Substitutions in a nanobody designed against bacterial ketosteroid isomerase

Target, ketosteroid isomerase: MDTKIRLLEALYDRFNARDIDGVLASLTDDVAWANGMEGGHVHGPEAIRAYWTHQWSVIDPRVEPVGFHRRDGETVRVDVRQIVHDLKGTLLADAVVGHVFQFRGGKVARFDIEEA

Starting nanobody, numbered sequentially along the chain rather than by an antibody scheme: EVQLLESGGGLVQPGGSLRLSCAASGRSGYIFGWAWFRQAPGKERELVSEIIIGGPPNYADSVKGRFTISRDNSKNTLYLQMNSLKPEDTAVYYCNALYVSRDDSYYYWGQGTLVTVSS

Folding the sequences together gives this model.
Amino acid sequence: MDTKIRLLEALYDRFNARDIDGVLASLTDDVAWANGMEGGHVHGPEAIRAYWTHQWSVIDPRVEPVGFHRRDGETVRVDVRQIVHDLKGTLLADAVVGHVFQFRGGKVARFDIEEA
Amino acid sequence: EVQLLESGGGLVQPGGSLRLSCAASGRSGYIFGWAWFRQAPGKERELVSEIIIGGPPNYADSVKGRFTISRDNSKNTLYLQMNSLKPEDTAVYYCNALYVSRDDSYYYWGQGTLVTVSS
Repeated sequence: MDTKIRLLEALYDRFNARDIDGVLASLTDDVAWANGMEGGHVHGPEAIRAYWTHQWSVIDPRVEPVGFHRRDGETVRVDVRQIVHDLKGTLLADAVVGHVFQFRGGKVARFDIEEA
Repeated sequence: EVQLLESGGGLVQPGGSLRLSCAASGRSGYIFGWAWFRQAPGKERELVSEIIIGGPPNYADSVKGRFTISRDNSKNTLYLQMNSLKPEDTAVYYCNALYVSRDDSYYYWGQGTLVTVSS
């Protein structure tokens, strides 16, 4: 069984459950995490915590992995259905996007967003 | 109140290039997505390109490979680089932005900028 894929499945479950601490435990201290709201990257677990706290104050995203693809030994691409509502429940987006995770030492060191 | 101001339209020969800009002003708020639409005479408004949170830019098939959407968050400005222009690209181009706050989400539109591609 692929340990990296299991980690990512749990990561998406924890994100959808708003379990910030659970997600951050799987990340390296120097992680670079794509800022899907503003572009660029946020760096480190505490910056990611702030980014998600702000995100959830204005939108309600749900992310559902629908496909996993190994690119190399340390890189996994995930096709993700991203469903986003505003806080009143209005649907803002429902689309498949590409998530690319780079691992180091069994943890996520970088996250990027690509075309589906 | 948000205002979107498009600029950069004009008359250009086929094969030419133009760069459109759309500057947002009025209130601070979170822009969930940006888009360019266009409307040719006698046609319905159509999506040209968009950038939505959590995803890469998307393009209409008719402009893919020729047009590039981009944004500058420090200036709250959206751009459309239009290369290899064709007569069928002639239209009024509109900027569109979806603002989201804790209480509301709203779509805002610019007044449009005319692009004419003609010999």

All structures and binding effects described here were predicted by computation, and none was measured.

1. The first round applied p.Tyr30His, p.Phe32His, p.Pro56Asn and p.Asp104Glu to the starting binder, the initial baseline. In CDR1, Tyr30 had lain against target Met37 and Glu38, hydrogen bonding to the Met37 backbone, while Phe32 had covered target Ile59, Val84, Leu92 and Ala93. Pro56 in CDR2 had rested on target Glu114 and Glu115, and Asp104 in CDR3 had no lasting contact. Carrying these substitutions, the binder was predicted to attach far less firmly, and the baseline stood. No reliable binding arrangement emerged. A polar histidine plausibly suited the hydrophobic patch under position 32 poorly, although no substitution was isolated.

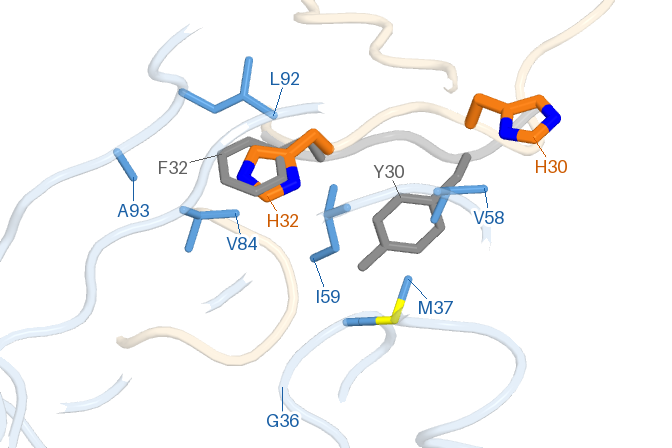
Binder p.Phe32His and p.Tyr30His, laid onto the earlier pose near target Met37, Ile59, Val84 and Leu92, with old side chains gray, new ones orange and target residues blue. The close-ups each come from a single predicted structure, whose polar contacts are dashed; the text goes by what most predictions agree on, which may be fewer bonds.

2. This round combined p.Phe32Val, p.Ile53Ser, p.Arg102His and p.Asp103Tyr. Binder Phe32 had filled the hydrophobic patch, and Ile53 in CDR2 had contacted target Gly36 and Met37, with a backbone hydrogen bond to Gln82. In CDR3, Arg102 had grazed target Ser57, Val58 and Leu87, and the Asp103 backbone had bonded to target Lys88. Were the binder to take on this set, the predicted result would be a large loss of binding, so it was dropped. The complex could not be modelled with confidence. Shrinking two nonpolar side chains may have removed too much buried surface.

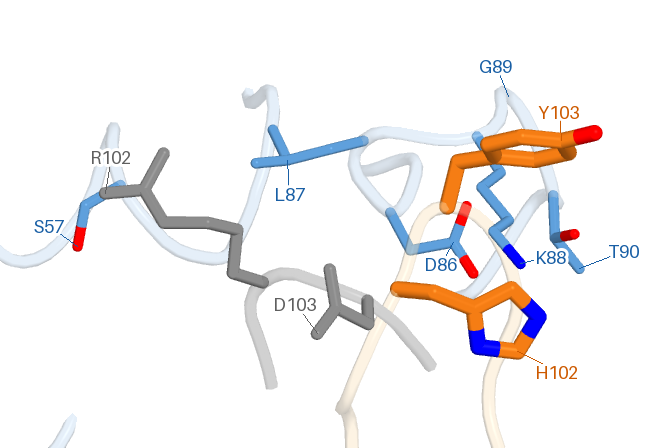
Binder p.Arg102His and p.Asp103Tyr, laid onto the earlier pose near target Ser57, Leu87 and Lys88.

3. The substitution p.Gly55Tyr added a side chain in CDR2, where glycine had only brushed target Val97 and Ile113. For this variant, predicted affinity was higher than the baseline's, and it became the new baseline. Tyr55 lay across the target strand residues Gln82, Ala93, Ala95 and Val97 and hydrogen bonded to the Gln82 backbone. The binder's backbone bond to Gln82 passed from Ile53 to Gly54, and binder Tyr30 exchanged packing on target Met37 for Val58. The ring probably helped by covering a largely nonpolar surface that glycine had left bare.

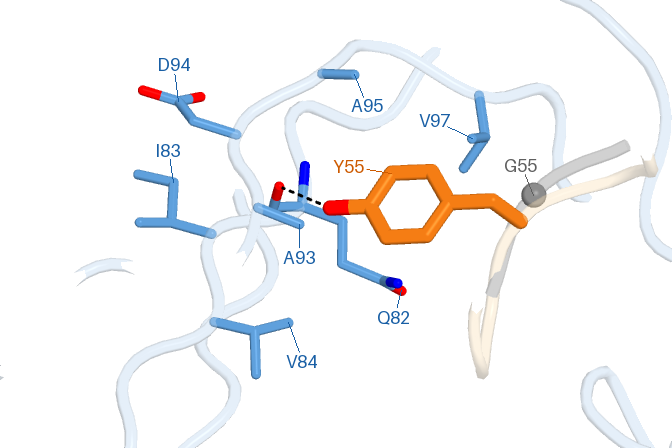
Binder p.Gly55Tyr with target Gln82, Ala93, Ala95 and Val97.

4. Next came p.Pro56Met, at a CDR2 proline that had leaned on target Glu115. The note on this substitution was that predicted binding stayed put, and proline was kept. Met56 reached target Ile113 and Glu114 as well as Glu115, but the backbone bond from binder Gly54 to target Gln82 disappeared. The wider reach may have been offset by that loss or by the greater flexibility of methionine.

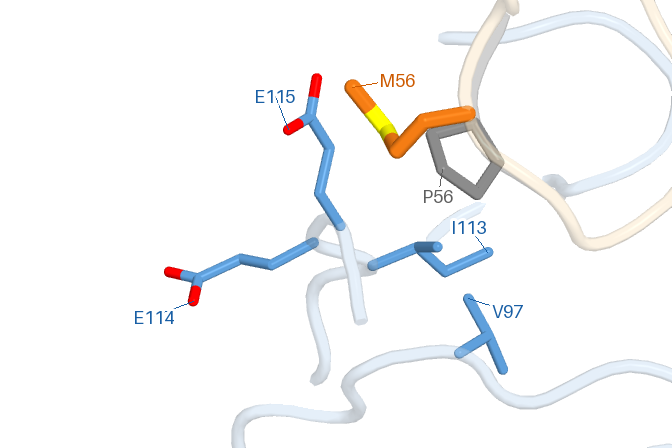
Binder p.Pro56Met with target Ile113, Glu114 and Glu115.

5. In CDR3, p.Leu98Val shortened a side chain that had made only glancing contact with target Leu92. The substitution had essentially no effect on predicted binding and was not retained. Val98 made no persistent contact. Elsewhere, binder Pro56 gained packing on target Val97 and Glu114, while binder Asp104 came near the like-charged target Asp86. Position 98 apparently contributed little.

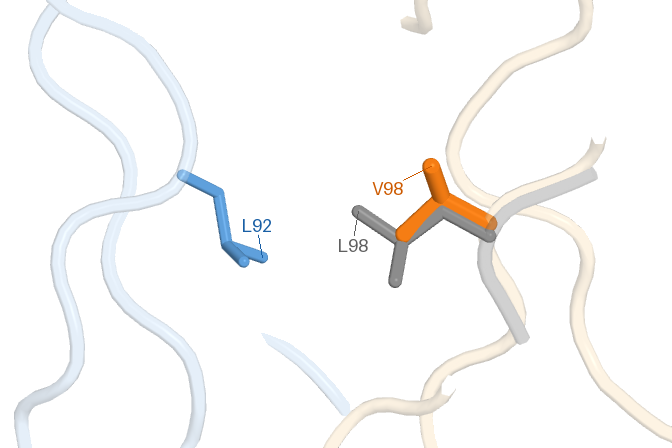
Binder p.Leu98Val with target Leu92.

6. The substitution p.Phe32Asp replaced the CDR1 ring that had sat on target Ile59, Val84, Leu92 and Ala93. Against the baseline, the variant lost heavily on predicted affinity and was discarded. It yielded no dependable pose. Because this change was made alone, it showed how sensitive position 32 was. A carboxylate is costly to strip of water, and these nonpolar side chains presumably offered it nothing in return.

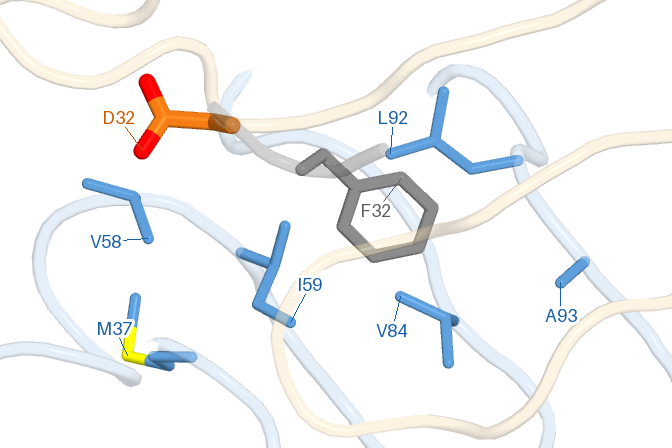
Binder p.Phe32Asp with target Ile59, Val84, Leu92 and Ala93.

7. This round joined p.Tyr30Leu, p.Gly54Asp and p.Pro57Lys. Binder Tyr30 had by now rested on His54 and Val58 of a target helix, Gly54 had bonded through its backbone to target Gln82, and Pro57 had skimmed target Glu115. Carrying all three, the binder was predicted to attach more firmly, and it became the baseline. Asp54 kept the Gln82 bond, added hydrogen bonds to target Tyr51 and the Gly36 backbone, and touched Ile113. Leu30 stayed on target Val58, Lys57 remained marginal, and binder Tyr55 and Pro56 extended their packing. The new polar bonds offered a likely explanation, but the three contributions were not separated.

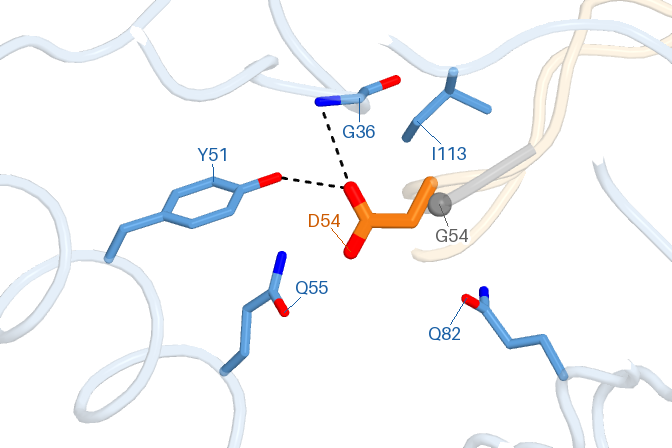
Binder p.Gly54Asp with target Gly36, Tyr51, Gln82 and Ile113.

8. The substitution p.Val100Met lengthened a CDR3 side chain that had nestled against target Val58, Ile59 and Leu92. Were the binder to adopt it, the expected result would be a severe loss of binding, so valine remained. No convincing complex was obtained. Both residues are hydrophobic, which pointed to shape as the problem: a space that suited compact, branched valine may have had no room for methionine.

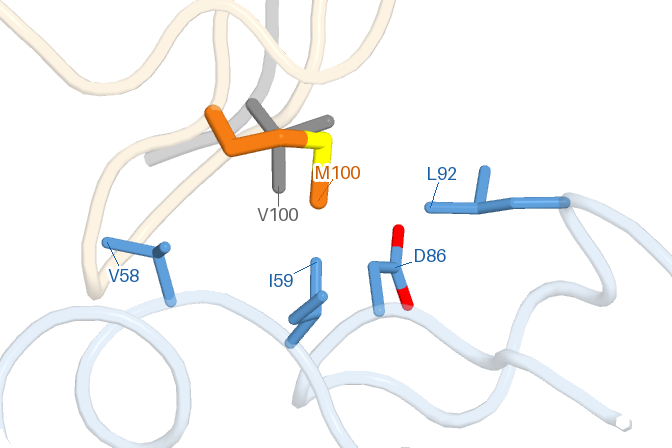
Binder p.Val100Met with target Val58, Ile59 and Leu92.

9. Here p.Ile31Thr, p.Phe32Ile and p.Ser101Tyr were made together. Binder Ile31 had contacted target Met37, Phe32 had spanned the hydrophobic patch, and Ser101 had just reached target Val58. This variant's predicted affinity was far lower than the baseline's, and it was set aside. Ile32 held target Ile59 and Leu92 but missed Val84 and Ala93, Thr31 scarcely met Met37, and Tyr101 found no steady partner. Binder Val100 also lost target Ile59 and Leu92. Thinner hydrophobic packing probably outweighed the contacts gained elsewhere.

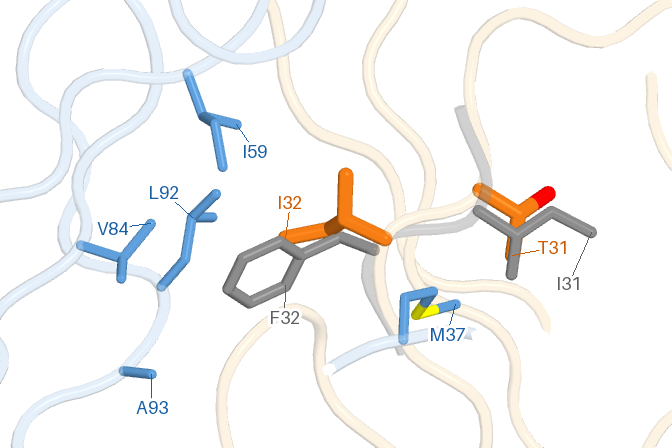
Binder p.Phe32Ile and p.Ile31Thr with target Met37, Ile59, Val84, Leu92 and Ala93.

10. In CDR1, p.Trp34Met replaced a bulky residue that had been in only faint contact with target Met37. Predicted binding went up, and the variant became the baseline. Met34 was just as marginal. Binder Ile51 now packed against target Met37 and binder Asp54 against target Tyr51, while framework Arg71 lost its bond to the Met37 backbone and its contact with Glu38. The smaller side chain may have let its neighbours settle, but the contacts gave no clear explanation.

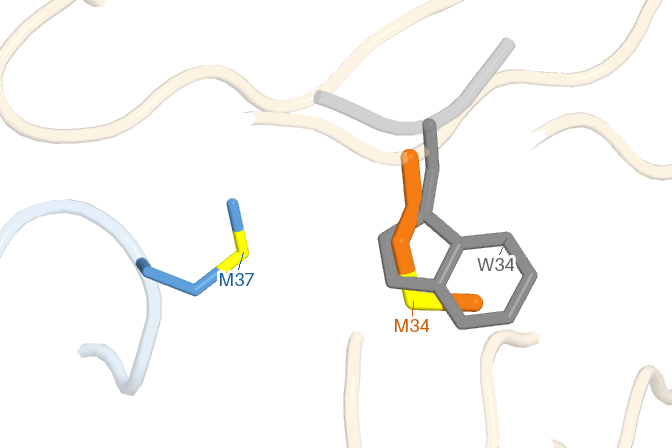
Binder p.Trp34Met with target Met37.

11. This round introduced p.Gly33Ser in CDR1 and p.Tyr99Asp, p.Ser105Thr and p.Tyr106Glu in CDR3. Binder Gly33 had grazed target Met37, Ser105 had hydrogen bonded to target Asp86, and neither tyrosine had engaged the target consistently. The set improved predicted binding, and all four substitutions entered the baseline. Thr105 preserved the Asp86 bond, Ser33 still only grazed Met37, and the new acidic residues made no stable contact. Binder Leu30 gained target Gln55. So small a change at the interface did not account for the result or single out a cause.

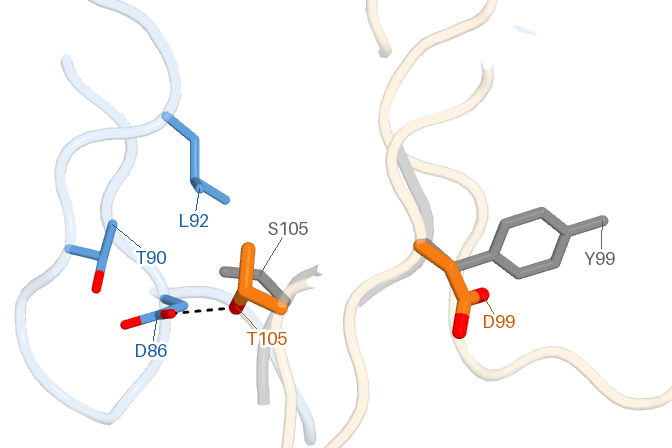
Binder p.Ser105Thr and p.Tyr99Asp with target Asp86, Thr90 and Leu92.

12. The next variant carried p.Leu30Phe, p.Phe32Ile and p.Pro56Arg. Binder Leu30 had lain along target Gln55, Val58 and Ile59, Phe32 on its usual patch, and Pro56 against target Val97, Ile113, Glu114 and Glu115. Against the baseline, it lost by a wide margin on predicted affinity and was not kept. Its placement on the target was uncertain. As in round 9, isoleucine may have underfilled the patch at position 32, though the other substitutions could also have contributed.

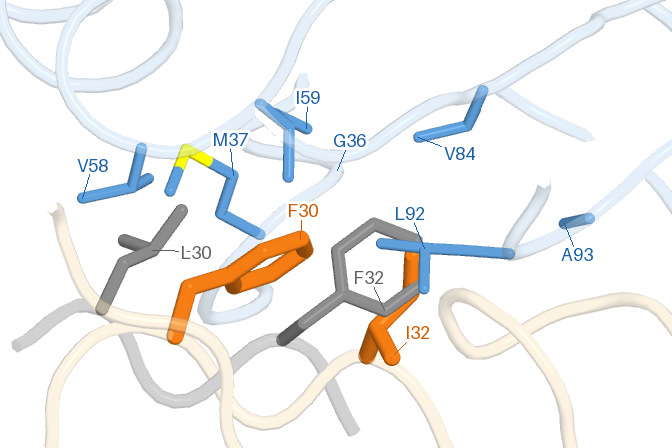
Binder p.Leu30Phe and p.Phe32Ile with target Val58, Ile59, Val84 and Leu92.

13. This round made p.Phe32Leu, p.Tyr55Leu, p.Pro56Leu and p.Thr105His. Binder Phe32 and Tyr55 had covered adjoining surfaces that shared target Val84 and Ala93, Pro56 had contacted target Val97 and Ile113 through Glu115, and Thr105 had bonded to target Asp86. Carrying these changes, the binder was expected to hold on far less firmly, and the baseline stood. The pose shifted. Leu32 retained only target Leu92, Leu55 merely brushed Gly36, and Leu56 kept only Val97. His105 maintained the Asp86 bond and added target Thr90 and Leu92. Removing both aromatic rings likely cost more than those contacts could repay.

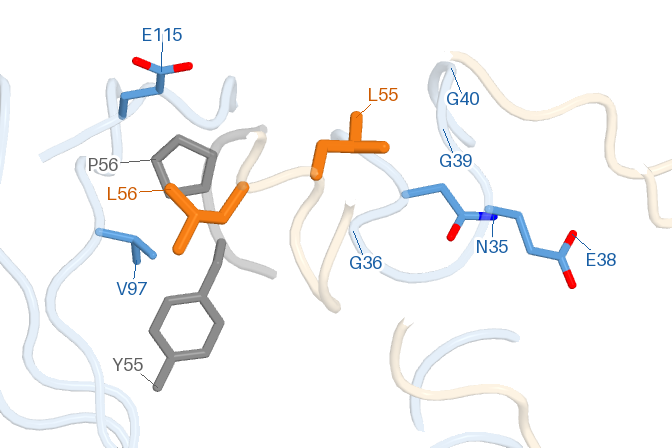
Binder p.Tyr55Leu and p.Pro56Leu near target Gly36, Val97 and Glu115, with the old binder laid onto the new pose.

14. The substitution p.Phe32Leu was then made alone, replacing the ring on target Ile59, Val84, Leu92 and Ala93. Were the binder to take it on, the predicted result would be a loss of binding, so phenylalanine stayed. Leu32 touched target Val84 and Leu92 but no longer Ile59 or Ala93. Hydrophobic character alone seemed insufficient, with the breadth of the ring needed to span the patch. The loss was milder than in round 13, implicating that round's other substitutions too.

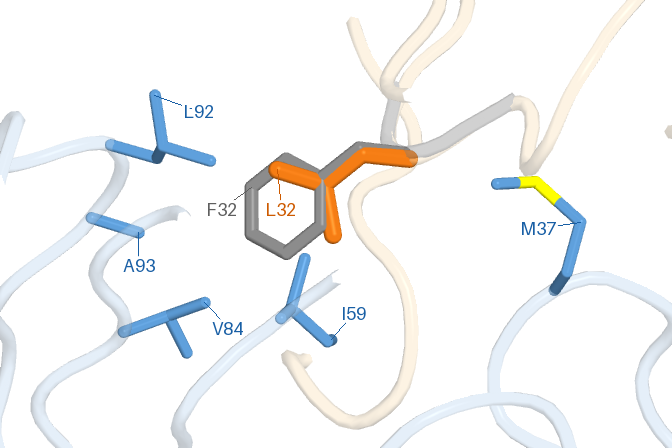
Binder p.Phe32Leu with target Ile59, Val84, Leu92 and Ala93.

15. In CDR2, p.Ile53Met altered a residue that had packed against target Met37. The variant's computed affinity was lower than the baseline's, and isoleucine was retained. Met53 contacted target Ile59 instead. Binder Ile51 also lost Met37, and binder Asp54 lost its bond to the target Gly36 backbone, although it gained one to Gln82. Branched isoleucine may have been better at holding CDR2 against the target loop bearing Gly36 and Met37.

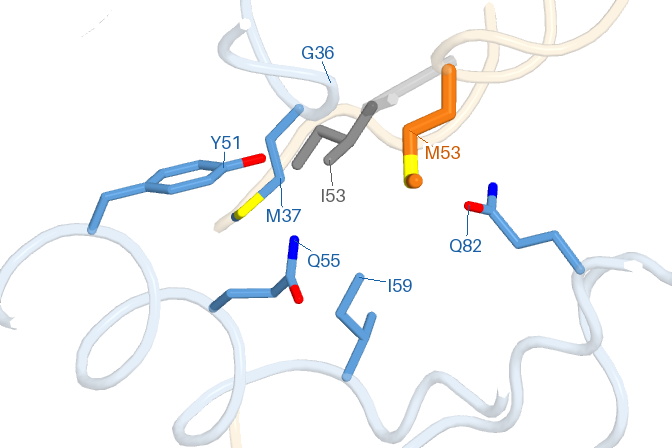
Binder p.Ile53Met with target Gly36, Met37, Ile59 and Gln82.

16. The substitution p.Ile51Leu exchanged one isomer for another at a second CDR2 contact with target Met37. Predicted binding stayed about level, and the baseline was unchanged. Leu51 kept the Met37 contact, binder Ile31 joined it, and binder Leu30 lost target Gln55. This position appeared to accept either branching pattern in a nonpolar side chain of that size.

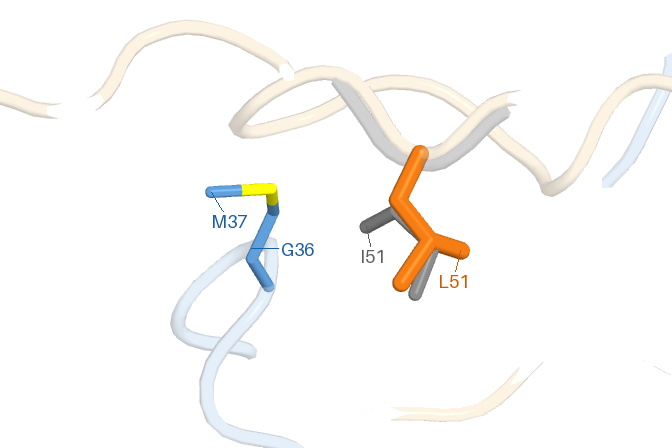
Binder p.Ile51Leu with target Gly36 and Met37.

17. In CDR3, p.Asp103Ser removed the charge from a residue whose backbone had hydrogen bonded to target Lys88. It had no appreciable effect on modelled binding and was not carried forward. Ser103 made the same bond. Although an aspartate near a lysine suggests a salt bridge, this contact ran through the binder's main chain, which probably explained why the side chain mattered little.

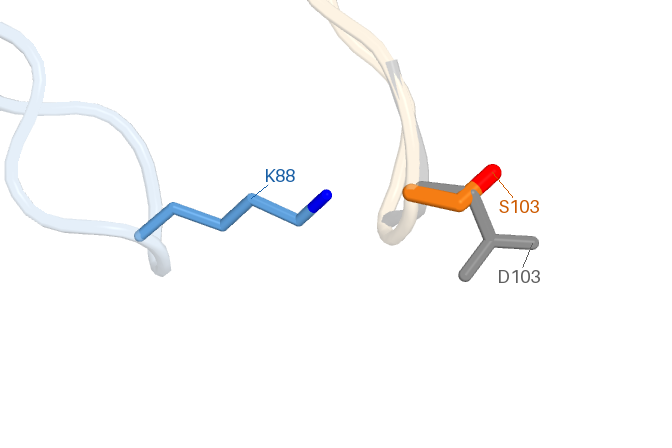
Binder p.Asp103Ser with target Lys88.

18. The substitution p.Tyr55Phe removed the hydroxyl from a CDR2 residue that had bonded to the target Gln82 backbone and lain on Gln82, Val84, Ala93, Ala95 and Val97. Against the baseline, the variant roughly tied on predicted affinity, and tyrosine stayed. Phe55 lost the hydrogen bond but kept all the packing. The benefit in round 3 therefore seemed to have come mainly from the ring.

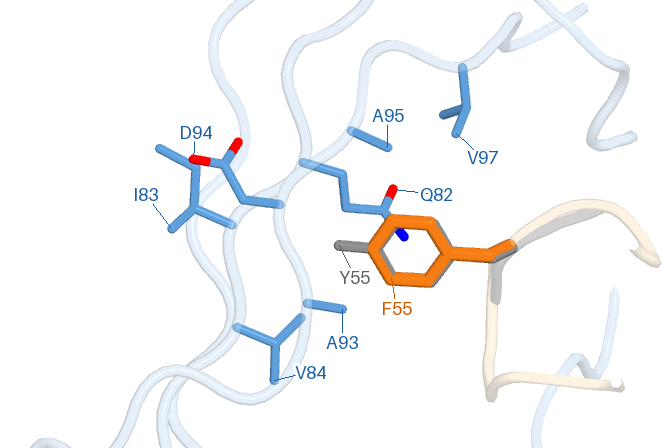
Binder p.Tyr55Phe with target Gln82, Val84, Ala93, Ala95 and Val97.

19. This round combined p.Leu30Thr, p.Asp54Phe, p.Pro56Tyr and p.Ser101Ile. Binder Leu30 had contacted target Gln55, Val58 and Ile59, and Asp54 had bonded to target Gly36, Tyr51 and Gln82. Pro56 had rested on target Val97 and Ile113 through Glu115, and Ser101 had skimmed target Val58. Carrying this set, the binder was predicted to attach much less firmly, and it was rejected. In a shifted pose, Phe54 packed widely, including on target Met37, Ile59 and Val84, and bonded to Gly36 through its backbone, but the Tyr51 and Gln82 bonds were gone. Thr30 moved to target Met37, Tyr56 moved to Ala95, and Ile101 had no regular partner. Binder Tyr55 lost target Gln82, though Lys57 gained a salt bridge to target Glu115. The added bulk may have pushed CDR2 out of its earlier fit.

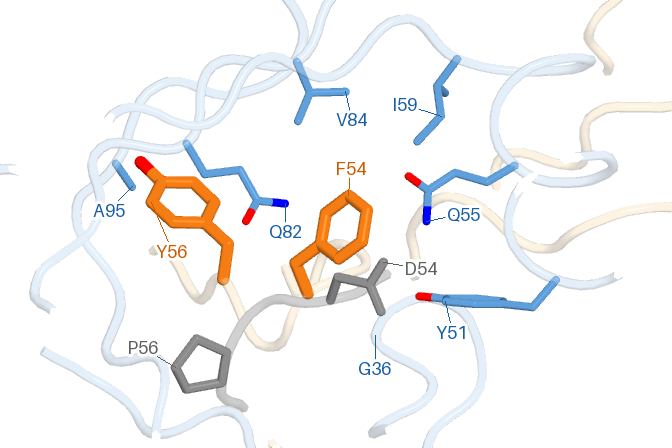
Binder p.Asp54Phe and p.Pro56Tyr with target Gly36, Tyr51, Ile59, Gln82 and Ala95.

The best design overall was the baseline from round 11, which accumulated the substitutions of rounds 3, 7, 10 and 11. It was predicted to bind far better than the starting nanobody, with a confidently modelled interface.

Final sequence: EVQLLESGGGLVQPGGSLRLSCAASGRSGLIFSMAWFRQAPGKERELVSEIIIDYPKNYADSVKGRFTISRDNSKNTLYLQMNSLKPEDTAVYYCNALDVSRDDTEYYWGQGTLVTVSS

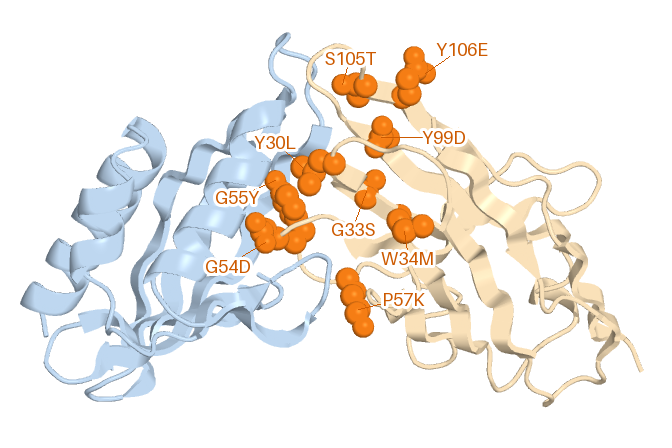
The whole final complex, with the target pale blue, the binder pale orange and the side chains that differ from the start shown as orange spheres.

The predictions favored two aromatic rings on adjoining nonpolar surfaces of the target. Binder position 32 did best with phenylalanine across target Ile59, Val84, Leu92 and Ala93, and position 55 accepted tyrosine or phenylalanine over target Gln82, Val84, Ala93, Ala95 and Val97. Around them, the models favored compact hydrophobic residues: valine at 100 against target Val58 and Ile59, isoleucine at 53 against Met37, and isoleucine or leucine at 51. Leu30 on the target helix and Pro56 near target Val97 and Glu115 completed the packing, while methionine was preferred to tryptophan at binder position 34.

The favored design also had binder Asp54 hydrogen bonding to target Gly36, Tyr51 and Gln82, although its benefit was never isolated. Further bonds joined framework Asn73 to target Glu38, the backbone at 103 to target Lys88, and serine or threonine at 105 to target Asp86. The predictions argued against charged or smaller side chains at binder position 32, against methionine at 53 or 100, and, less certainly, against adding bulk at 54 and 56 together.